# Reshaping a minibinder against DNA polymerase III subunit psi

The target is the psi subunit of DNA polymerase III from Photobacterium. The site is a mostly helical surface where aromatic and aliphatic side chains lie among charged ones, chiefly basic.

Target sequence: MKQRDLQLMKAIGLTYWQIRKPGFFPEQEQPMIDLPDTCQLLFVCDEELDEHDRWLFGRILGSMKLTPEQALCIPAAAVEQVREHHLKWCWVAGCEAAHPAGCQLLTSPSLKSMHTNPGAKKALWQQICSYDA

Starting minibinder, 89 residues: QSLEEQQDLVFNRVVHLPDEMSPEELPNFVIDAAFLAMDPSSKSYLEFLKSLKKRLKKYAKKLKSKKTKKVIKKVLKKLEEEIEALANQ

Backbone model:
């Protein structure tokens, strides 16, 4: 197994957000999230990623000329909390969510289902290519 | 969905290097783009990589810049390594 494959499986750069429950805020009021300037891709999914999912994630980012350190993973419910960002991409996988303004939307099935679905990988690739025109 | 169409998509993204793109990252980009464009378990995948390598080699011969030619040669080496790994399975 190549060294790069091992690094991708460890998901060294992939960061997860945990939705903080506001104990003193009204239920309808949510804190806003400002993404780091280095975050170029927001990955939106509701599933936990295992080693093979993280490997696939890293391969897909490589096709966009990104590294895992340039991405953040959040659940669909947290997307509305994003305020300031420098995103190029918002990738929604296997769920439904609005995407932040000022970035390009990518959609796919869940990462877990994409391992055995070459058509889904090809469709995502075609979306990526369509935005670079 | 022909092999030529998918190869055109990958080739065109390789030859359009943005100023911010690192030359050390381009070999991984090429392999990752091919991985998304094609099913790596397909018998066509090996032929896709061989054809892409041939096309990039021809492109490299026409380049005037030694710096750019050196970058494309790194891509070609990575493609050769992947082709050899698949051929030995």
């Amino acid at each position: 197994m190549k060294q790069r494959d091992l690094q991708l499986m460890k998901a060294i750069g992939l960061t997860y957000w945990q939705i903080r429950k506001p104990g003193f805020f009204p239920e309808q009021e949510q804190p806003m999230i400002d993404l780091p300037d280095t975050c170029q891709l927001l990955f939106v999914c509701d599933e936990e990623l295992d080693e093979h999912d993280r490997w696939l994630f890293g391969r897909i980012l490589g096709s966009m000329k990104l590294t895992p350190e340039q991405a953040l993973c959040i659940p669909a419910a947290a997307v509305e909390q994003v305020r300031e960002h420098h995103l190029k991409w918002c990738w929604v996988a296997g769920c439904e969510a609005a995407h932040p303004a000022g970035c390009q939307l990518l959609t796919s099935p869940s990462l877990k289902s994409m391992h055995t679905n070459p058509g889904a990988k090809k469709a995502l690739w075609q979306q990526i290519c369509s935005y670079d025109a | 969905q022909s092999l030529e169409e998918q190869q055109d998509l990958v080739f065109n993204r390789v030859v359009h290097l943005p100023d911010e793109m690192s030359p050390e990252e381009l070999p991984n980009f090429v392999i990752d783009a091919a991985f998304l464009a094609m099913d790596p378990s397909s018998k066509s995948y090996l032929e896709f990589l061989k054809s892409l390598k041939k096309r990039l080699k021809k492109y490299a011969k026409k380049l005037k810049s030694k710096k750019t030619k050196k970058v494309i040669k790194k891509v070609l080496k990575k493609l050769e390594e992947e082709i050899e790994a698949l051929a030995n399975q």

At the outset, binder helix 1 lies against target Lys122, Trp125, Cys129 and Asp132. Helix 2 also reaches target Trp125 and covers the stretch from Trp55 to Lys65. All structures and binding changes here come from computational prediction, not measurement. Replacements are always in the binder, each made on the current lead, the best design so far.

## Glu5Lys + Phe35Val

In the Glu5Lys + Phe35Val variant, predicted recognition of the target is far poorer than in the starting design, and no reliable pose emerges. Binder Glu5, in helix 1, has no stable partner, whereas Phe35 in helix 2 nestles against target Trp55, Leu56, Arg59 and Lys121. Valine probably cannot fill the ring's space, though the charge reversal may contribute.

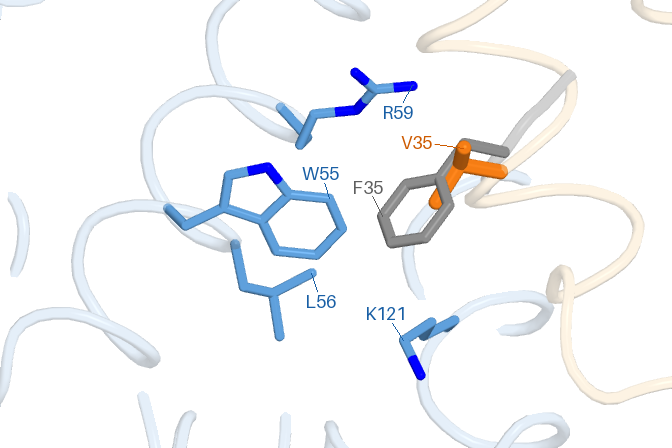
Phe35Val, with the old side chain gray, the new one orange, and target Trp55, Leu56, Arg59 and Lys121 blue. Dashes in these pictures mark polar contacts in a single prediction; some don't hold up in repeat predictions, and the text doesn't count them.

## Gln6Met + Met38Glu

Let's talk about Gln6Met + Met38Glu. The pair helps predicted binding and becomes the current lead. In helix 1, Met6 keeps glutamine's contact with target Lys122 and adds Trp125 and Gln126. Binder loop position 38, previously unengaged, now forms a salt bridge with that same lysine. Either the wider packing or the charge pairing could account for the gain.

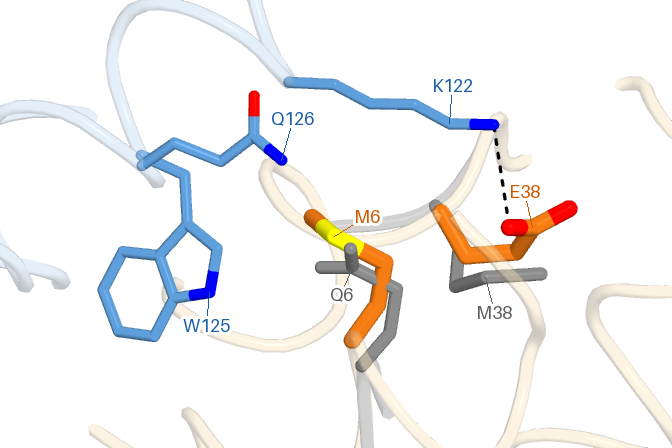
Gln6Met + Met38Glu beside target Lys122, Trp125 and Gln126.

## Leu9His + Ile31Gln

Next to the current lead, Leu9His + Ile31Gln is predicted to bind far worse, with no trustworthy placement. Leu9 in binder helix 1 normally covers target Trp125 and Cys129, while Ile31 in helix 2 makes a backbone hydrogen bond to target Arg59. Both replacements are more polar, which may undermine hydrophobic packing.

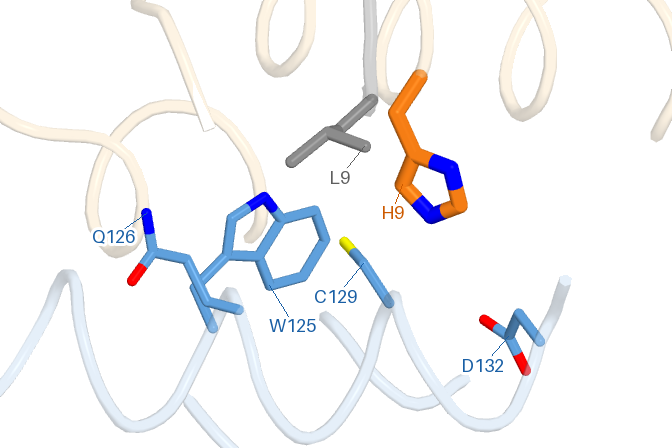
Leu9His beside target Trp125, Gln126, Cys129 and Asp132.

## His16Arg + Ser41Tyr

Put simply, His16Arg + Ser41Tyr is predicted to make this binder stick more tightly, and both are carried forward. Neither position 16 in helix 1 nor loop position 41 touches the target consistently, before or after, so the contacts leave the gain unexplained.

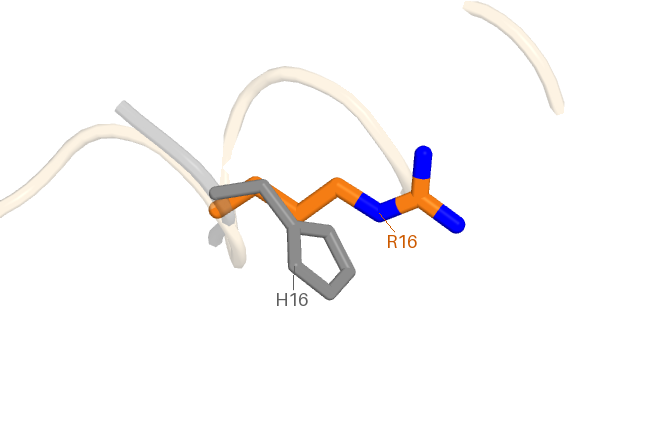
His16Arg, with no target residue near enough to draw.

## Gln1Asp + Leu36Phe

Binding is modelled for Gln1Asp + Leu36Phe, which hurts it badly and leaves the pose uncertain. In the lead, N-terminal Gln1 rests on target Gln126. Leu36 in binder helix 2 sits against target Ile60 and Trp125 and shares a main-chain hydrogen bond with Lys122. A rigid ring may be too bulky there, although the new aspartate cannot be excluded.

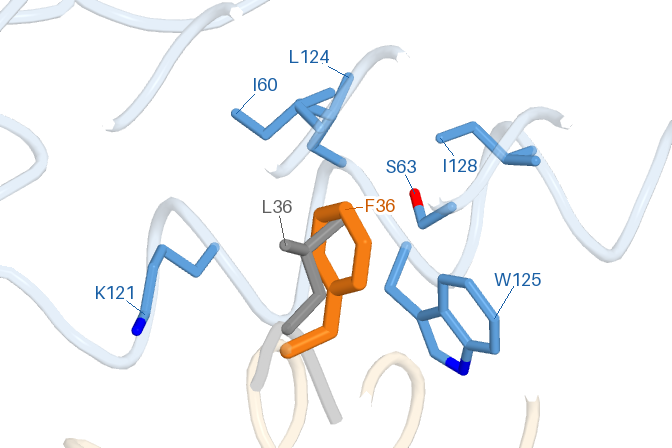
Leu36Phe among target Ile60, Ser63, Lys121, Leu124, Trp125 and Ile128.

## Phe29Leu + Asp39Gly

Against the target, Phe29Leu + Asp39Gly is predicted to perform far worse than the current lead. Leu29 in helix 2 still meets target Ser63 and Lys65, but loop residue Gly39 gives up target Pro118 and only grazes Lys121. Among other shifts, binder Leu36 gains target Lys121 but loses its hydrogen bond with Lys122. Less buried surface or a looser loop could be responsible.

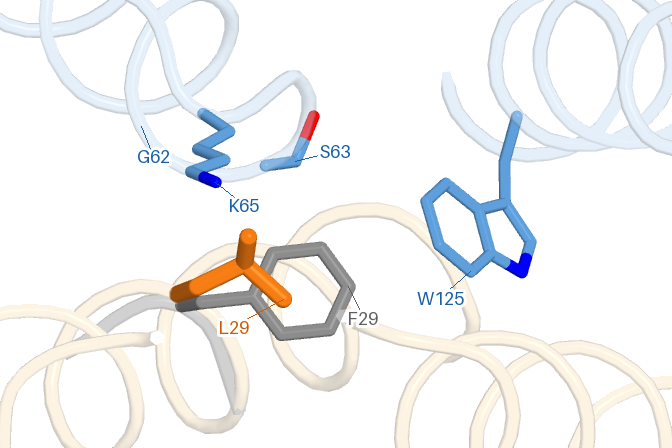
Phe29Leu beside target Gly62, Ser63, Lys65 and Trp125.

## Leu36Ala + Glu80Lys

In the Leu36Ala + Glu80Lys variant, computed recognition is much poorer than in the current lead, with no convincing complex. Binder Glu80, in helix 4, has no lasting target contact. Suspicion therefore falls on Ala36, probably too short to span target Ile60 and Trp125 as leucine does.

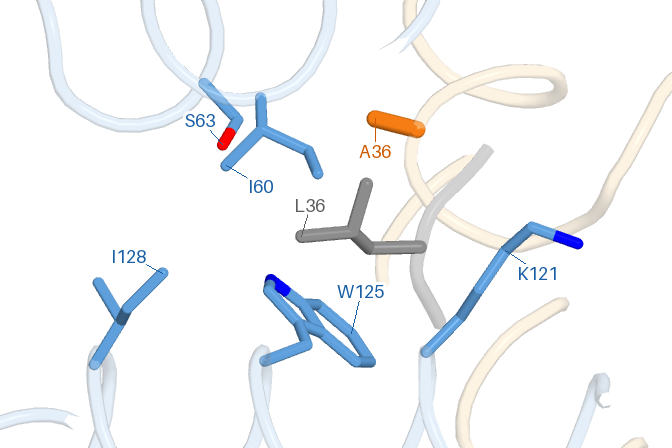
Leu36Ala among target Ile60, Ser63, Lys121, Trp125 and Ile128.

## Glu20Leu + Glu38Ala

Consider Glu20Leu + Glu38Ala, which hurts predicted binding. The lead's Glu20, in helix 1, pairs with target Lys65, and its Glu38 with target Lys122. Leu20 disengages and Ala38 merely brushes its lysine, suggesting that at least one of these salt bridges is useful.

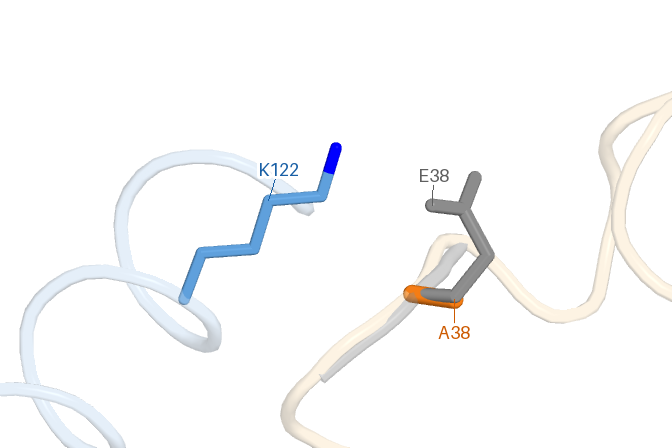
Glu38Ala beside target Lys122.

## Met6Leu + Ile31Ala

Compared with the current lead, Met6Leu + Ile31Ala is expected to bind far worse, and it cannot be placed reliably. Branched leucine may not follow methionine's path across target Lys122, Trp125 and Gln126. Binder Ile31 bonds to target Arg59 through backbone, so any harm from alanine is probably indirect.

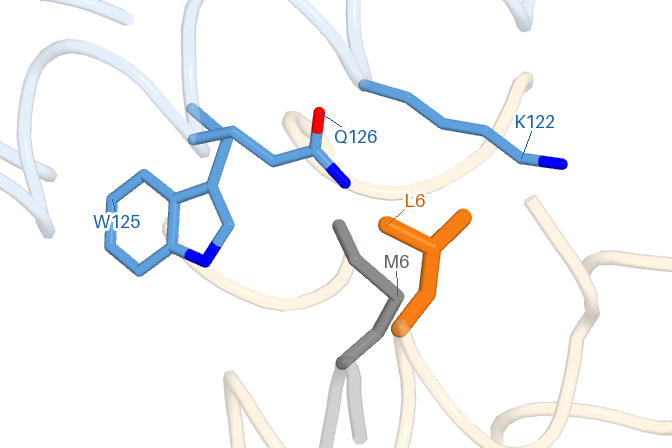
Met6Leu beside target Lys122, Trp125 and Gln126.

## Leu9Phe + Arg13Tyr

In short, Leu9Phe + Arg13Tyr greatly loosens the predicted grip, leaving no dependable pose. In the lead, both helix 1 residues lie on target Trp125, and Arg13 forms a salt bridge with target Asp132. Tyrosine removes a possible repulsion from target Lys65 but cannot keep that bridge, and the new rings may crowd the tryptophan.

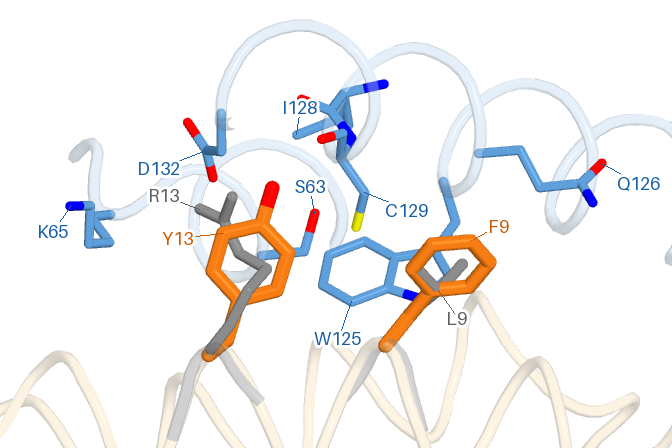
Leu9Phe + Arg13Tyr laid onto the earlier pose, near target Lys65, Trp125, Cys129 and Asp132.

## Val10Ile + Pro40Asn

Binding is computed for Val10Ile + Pro40Asn, which weakens it. Although larger, Ile10 in helix 1 loses valine's contact with target Trp125. Binder loop position 40 trades a glancing touch on target Lys121 for one on Pro118. Binder Gln1 and Met6 also leave target Gln126, and the Glu20 salt bridge opens, so helix 1 may have shifted.

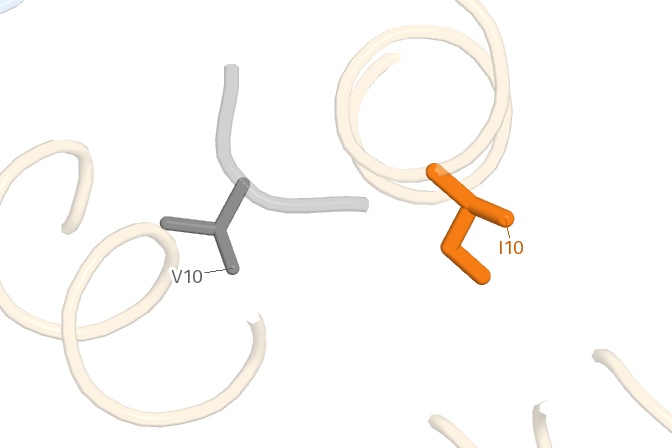
Val10Ile, with the old binder laid onto the new pose and no target residue close enough to show.

## Phe35Tyr + Ala37Phe

Against the target, Phe35Tyr + Ala37Phe fares far worse than the current lead in the prediction, and its position is unresolved. Tyrosine brings a hydroxyl to the ring beside target Trp55 and Leu56. Ala37 in binder helix 2 only skims target Lys122 and Trp125, but there may be no room there for phenylalanine.

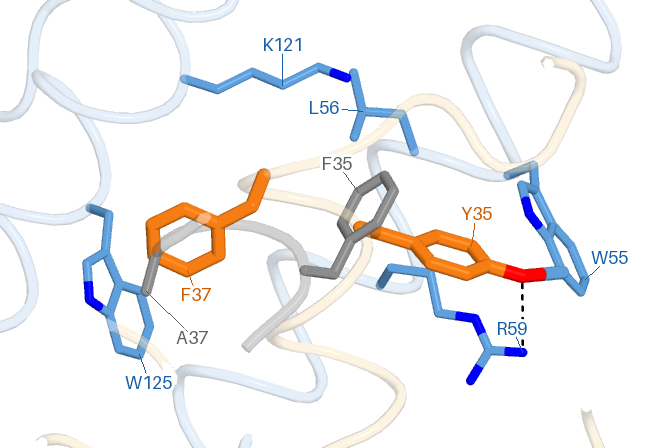
Phe35Tyr + Ala37Phe with target Trp55, Leu56, Arg59, Lys121 and Trp125.

## Leu9Ile + Phe35Glu

With Leu9Ile + Phe35Glu, modelled recognition falls far below that of the current lead, with no credible pose. Glutamate might seem to suit target Arg59 and Lys121, but it probably cannot replace a ring against Trp55 and Leu56. Isoleucine's different branching may also disturb packing on target Trp125 and Cys129.

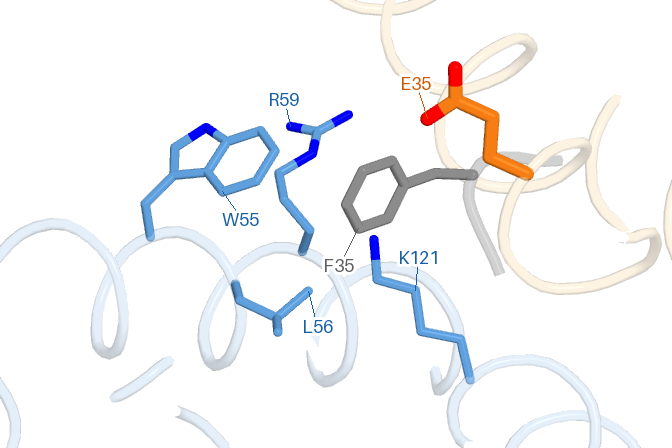
Phe35Glu beside target Trp55, Leu56, Arg59 and Lys121.

## Asp32Ile + Phe35Gln

Now take Asp32Ile + Phe35Gln. It severely hurts predicted binding, and the docking is unreliable. Asp32 in binder helix 2 lies against target Gly62 and Ser63 and pairs with Arg59. The variant puts a hydrophobic group at this polar contact and a polar group in place of the Phe35 ring, and either mismatch could be costly.

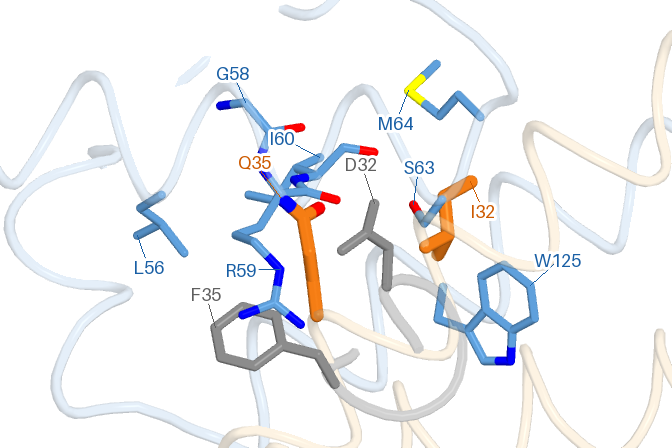
Asp32Ile + Phe35Gln laid onto the earlier pose, near target Leu56, Arg59, Ile60 and Ser63.

## Val10Ala + Glu20Asn

Beside the current lead, Val10Ala + Glu20Asn is predicted to bind much worse, without a well-defined pose. Alanine offers target Trp125 less surface than valine, and neutral asparagine cannot keep the salt bridge to target Lys65. Together these losses may unseat helix 1.

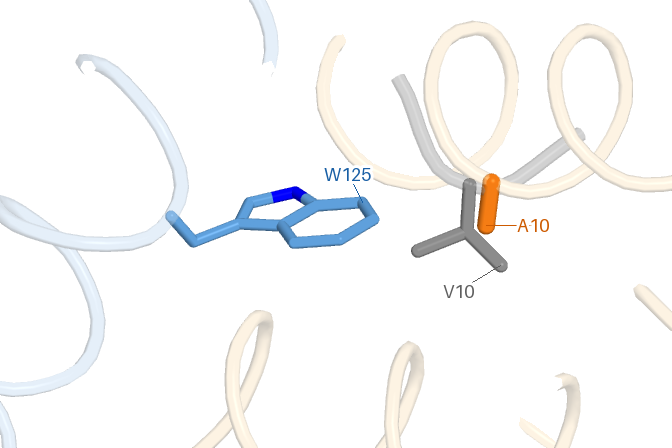
Val10Ala beside target Trp125.

## Pro18Asn + Asp32Asn

Put simply, Pro18Asn + Asp32Asn tightens predicted binding, and this variant becomes the current lead. Asn32 preserves the packing on target Arg59, Gly62 and Ser63, exchanging the Arg59 salt bridge for a hydrogen bond, while binder Ile31 loses its bond to that arginine. Position 18 stays off the target, yet its helix 1 neighbours Arg13 and Arg16 gain packing against target Asp132. Removing proline may let that helix settle, but neither replacement can be credited alone.

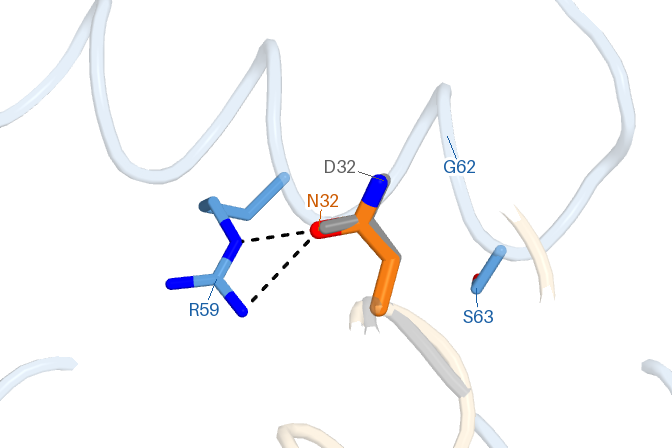
Asp32Asn beside target Arg59, Gly62 and Ser63.

## Leu36Met + Ala37Leu

When binding is modelled for Leu36Met + Ala37Leu, it drops sharply. Met36 retains leucine's packing partners and adds target Leu124, but loses the main-chain bond with Lys122. Binder Leu37 now presses on target Trp125, while binder Met6 and Leu9 lose target Gln126, and Leu9 also loses Cys129. Extra bulk on helix 2 may be levering helix 1 away.

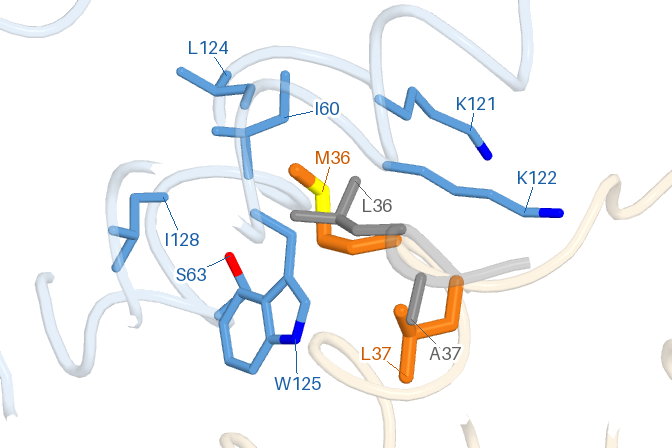
Leu36Met + Ala37Leu among target Ile60, Lys121, Lys122, Leu124 and Trp125.

## Gln1Leu + Phe35Tyr

Against the target, Gln1Leu + Phe35Tyr is expected to do worse than the current lead. Leu1 touches target Gln126 but cannot make glutamine's hydrogen bond to it. Tyr35 gains a hydrogen bond to target Lys121 but loses Leu56, and binder Arg13 and Arg16 lose packing on target Asp132. The complex survives with tyrosine here, hinting that Ala37Phe contributes to the earlier collapse, though the lead has since changed.

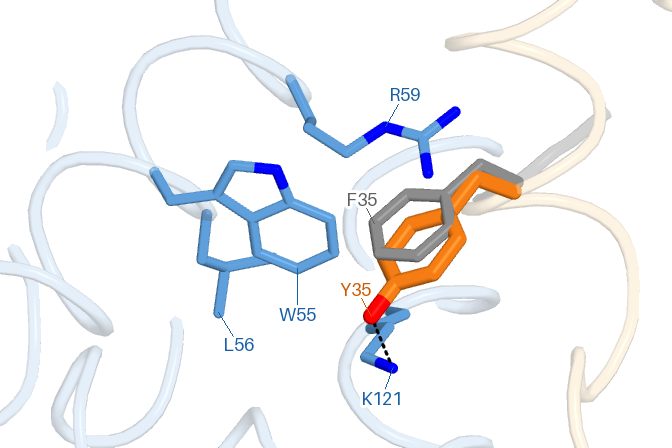
Phe35Tyr beside target Trp55, Leu56, Arg59 and Lys121.

## Arg13Tyr + Asn32Leu

In the Arg13Tyr + Asn32Leu variant, predicted recognition is far poorer than in the current lead, and no secure pose remains. The lead's Arg13 spans the site, bonding to the backbone of target Ser63 and pairing with Asp132. Tyrosine lacks that charge, and Leu32 has no side-chain group to hydrogen-bond with target Arg59, so both probably sacrifice useful polar contacts.

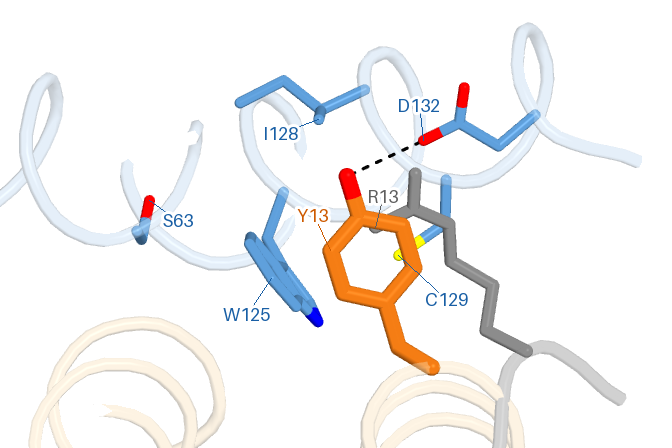
Arg13Tyr among target Ser63, Trp125, Ile128, Cys129 and Asp132.

## What this target wants from a binder

The best design carries Gln6Met + His16Arg + Pro18Asn + Asp32Asn + Met38Glu + Ser41Tyr. It is predicted to bind far better than the start, with a confidently modelled interface.

Final sequence: QSLEEMQDLVFNRVVRLNDEMSPEELPNFVINAAFLAEDPYSKSYLEFLKSLKKRLKKYAKKLKSKKTKKVIKKVLKKLEEEIEALANQ

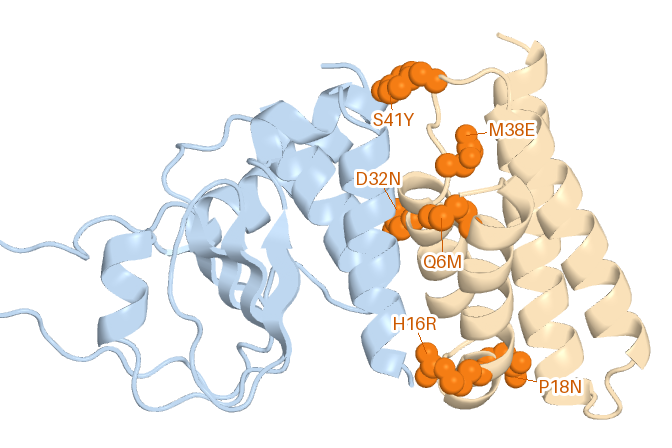
The final complex, with the target pale blue, the binder pale orange and side chains that differ from the start as orange spheres.

Because the replacements come in pairs, preferences at single positions are inferences. The predictions favor a closely fitted hydrophobic centre: binder Met6, Leu9, Val10 and Leu36 around target Trp125, a small residue at binder position 37, and Phe35 against target Trp55 and Leu56.

Around that centre they favor polar partners. Binder Arg13 and Arg16 pair with target Asp132, binder Glu20 and Glu38 with target Lys65 and Lys122, and binder Gln1 hydrogen-bonds to target Gln126. Position 32 suits a compact polar side chain, asparagine or aspartate, facing target Arg59.

The predictions discourage making those polar positions hydrophobic, putting small or polar residues at 35, resizing Leu36 or enlarging Ala37. Even conservative replacements in the centre accompany predicted losses, so shape seems to matter as much as hydrophobicity.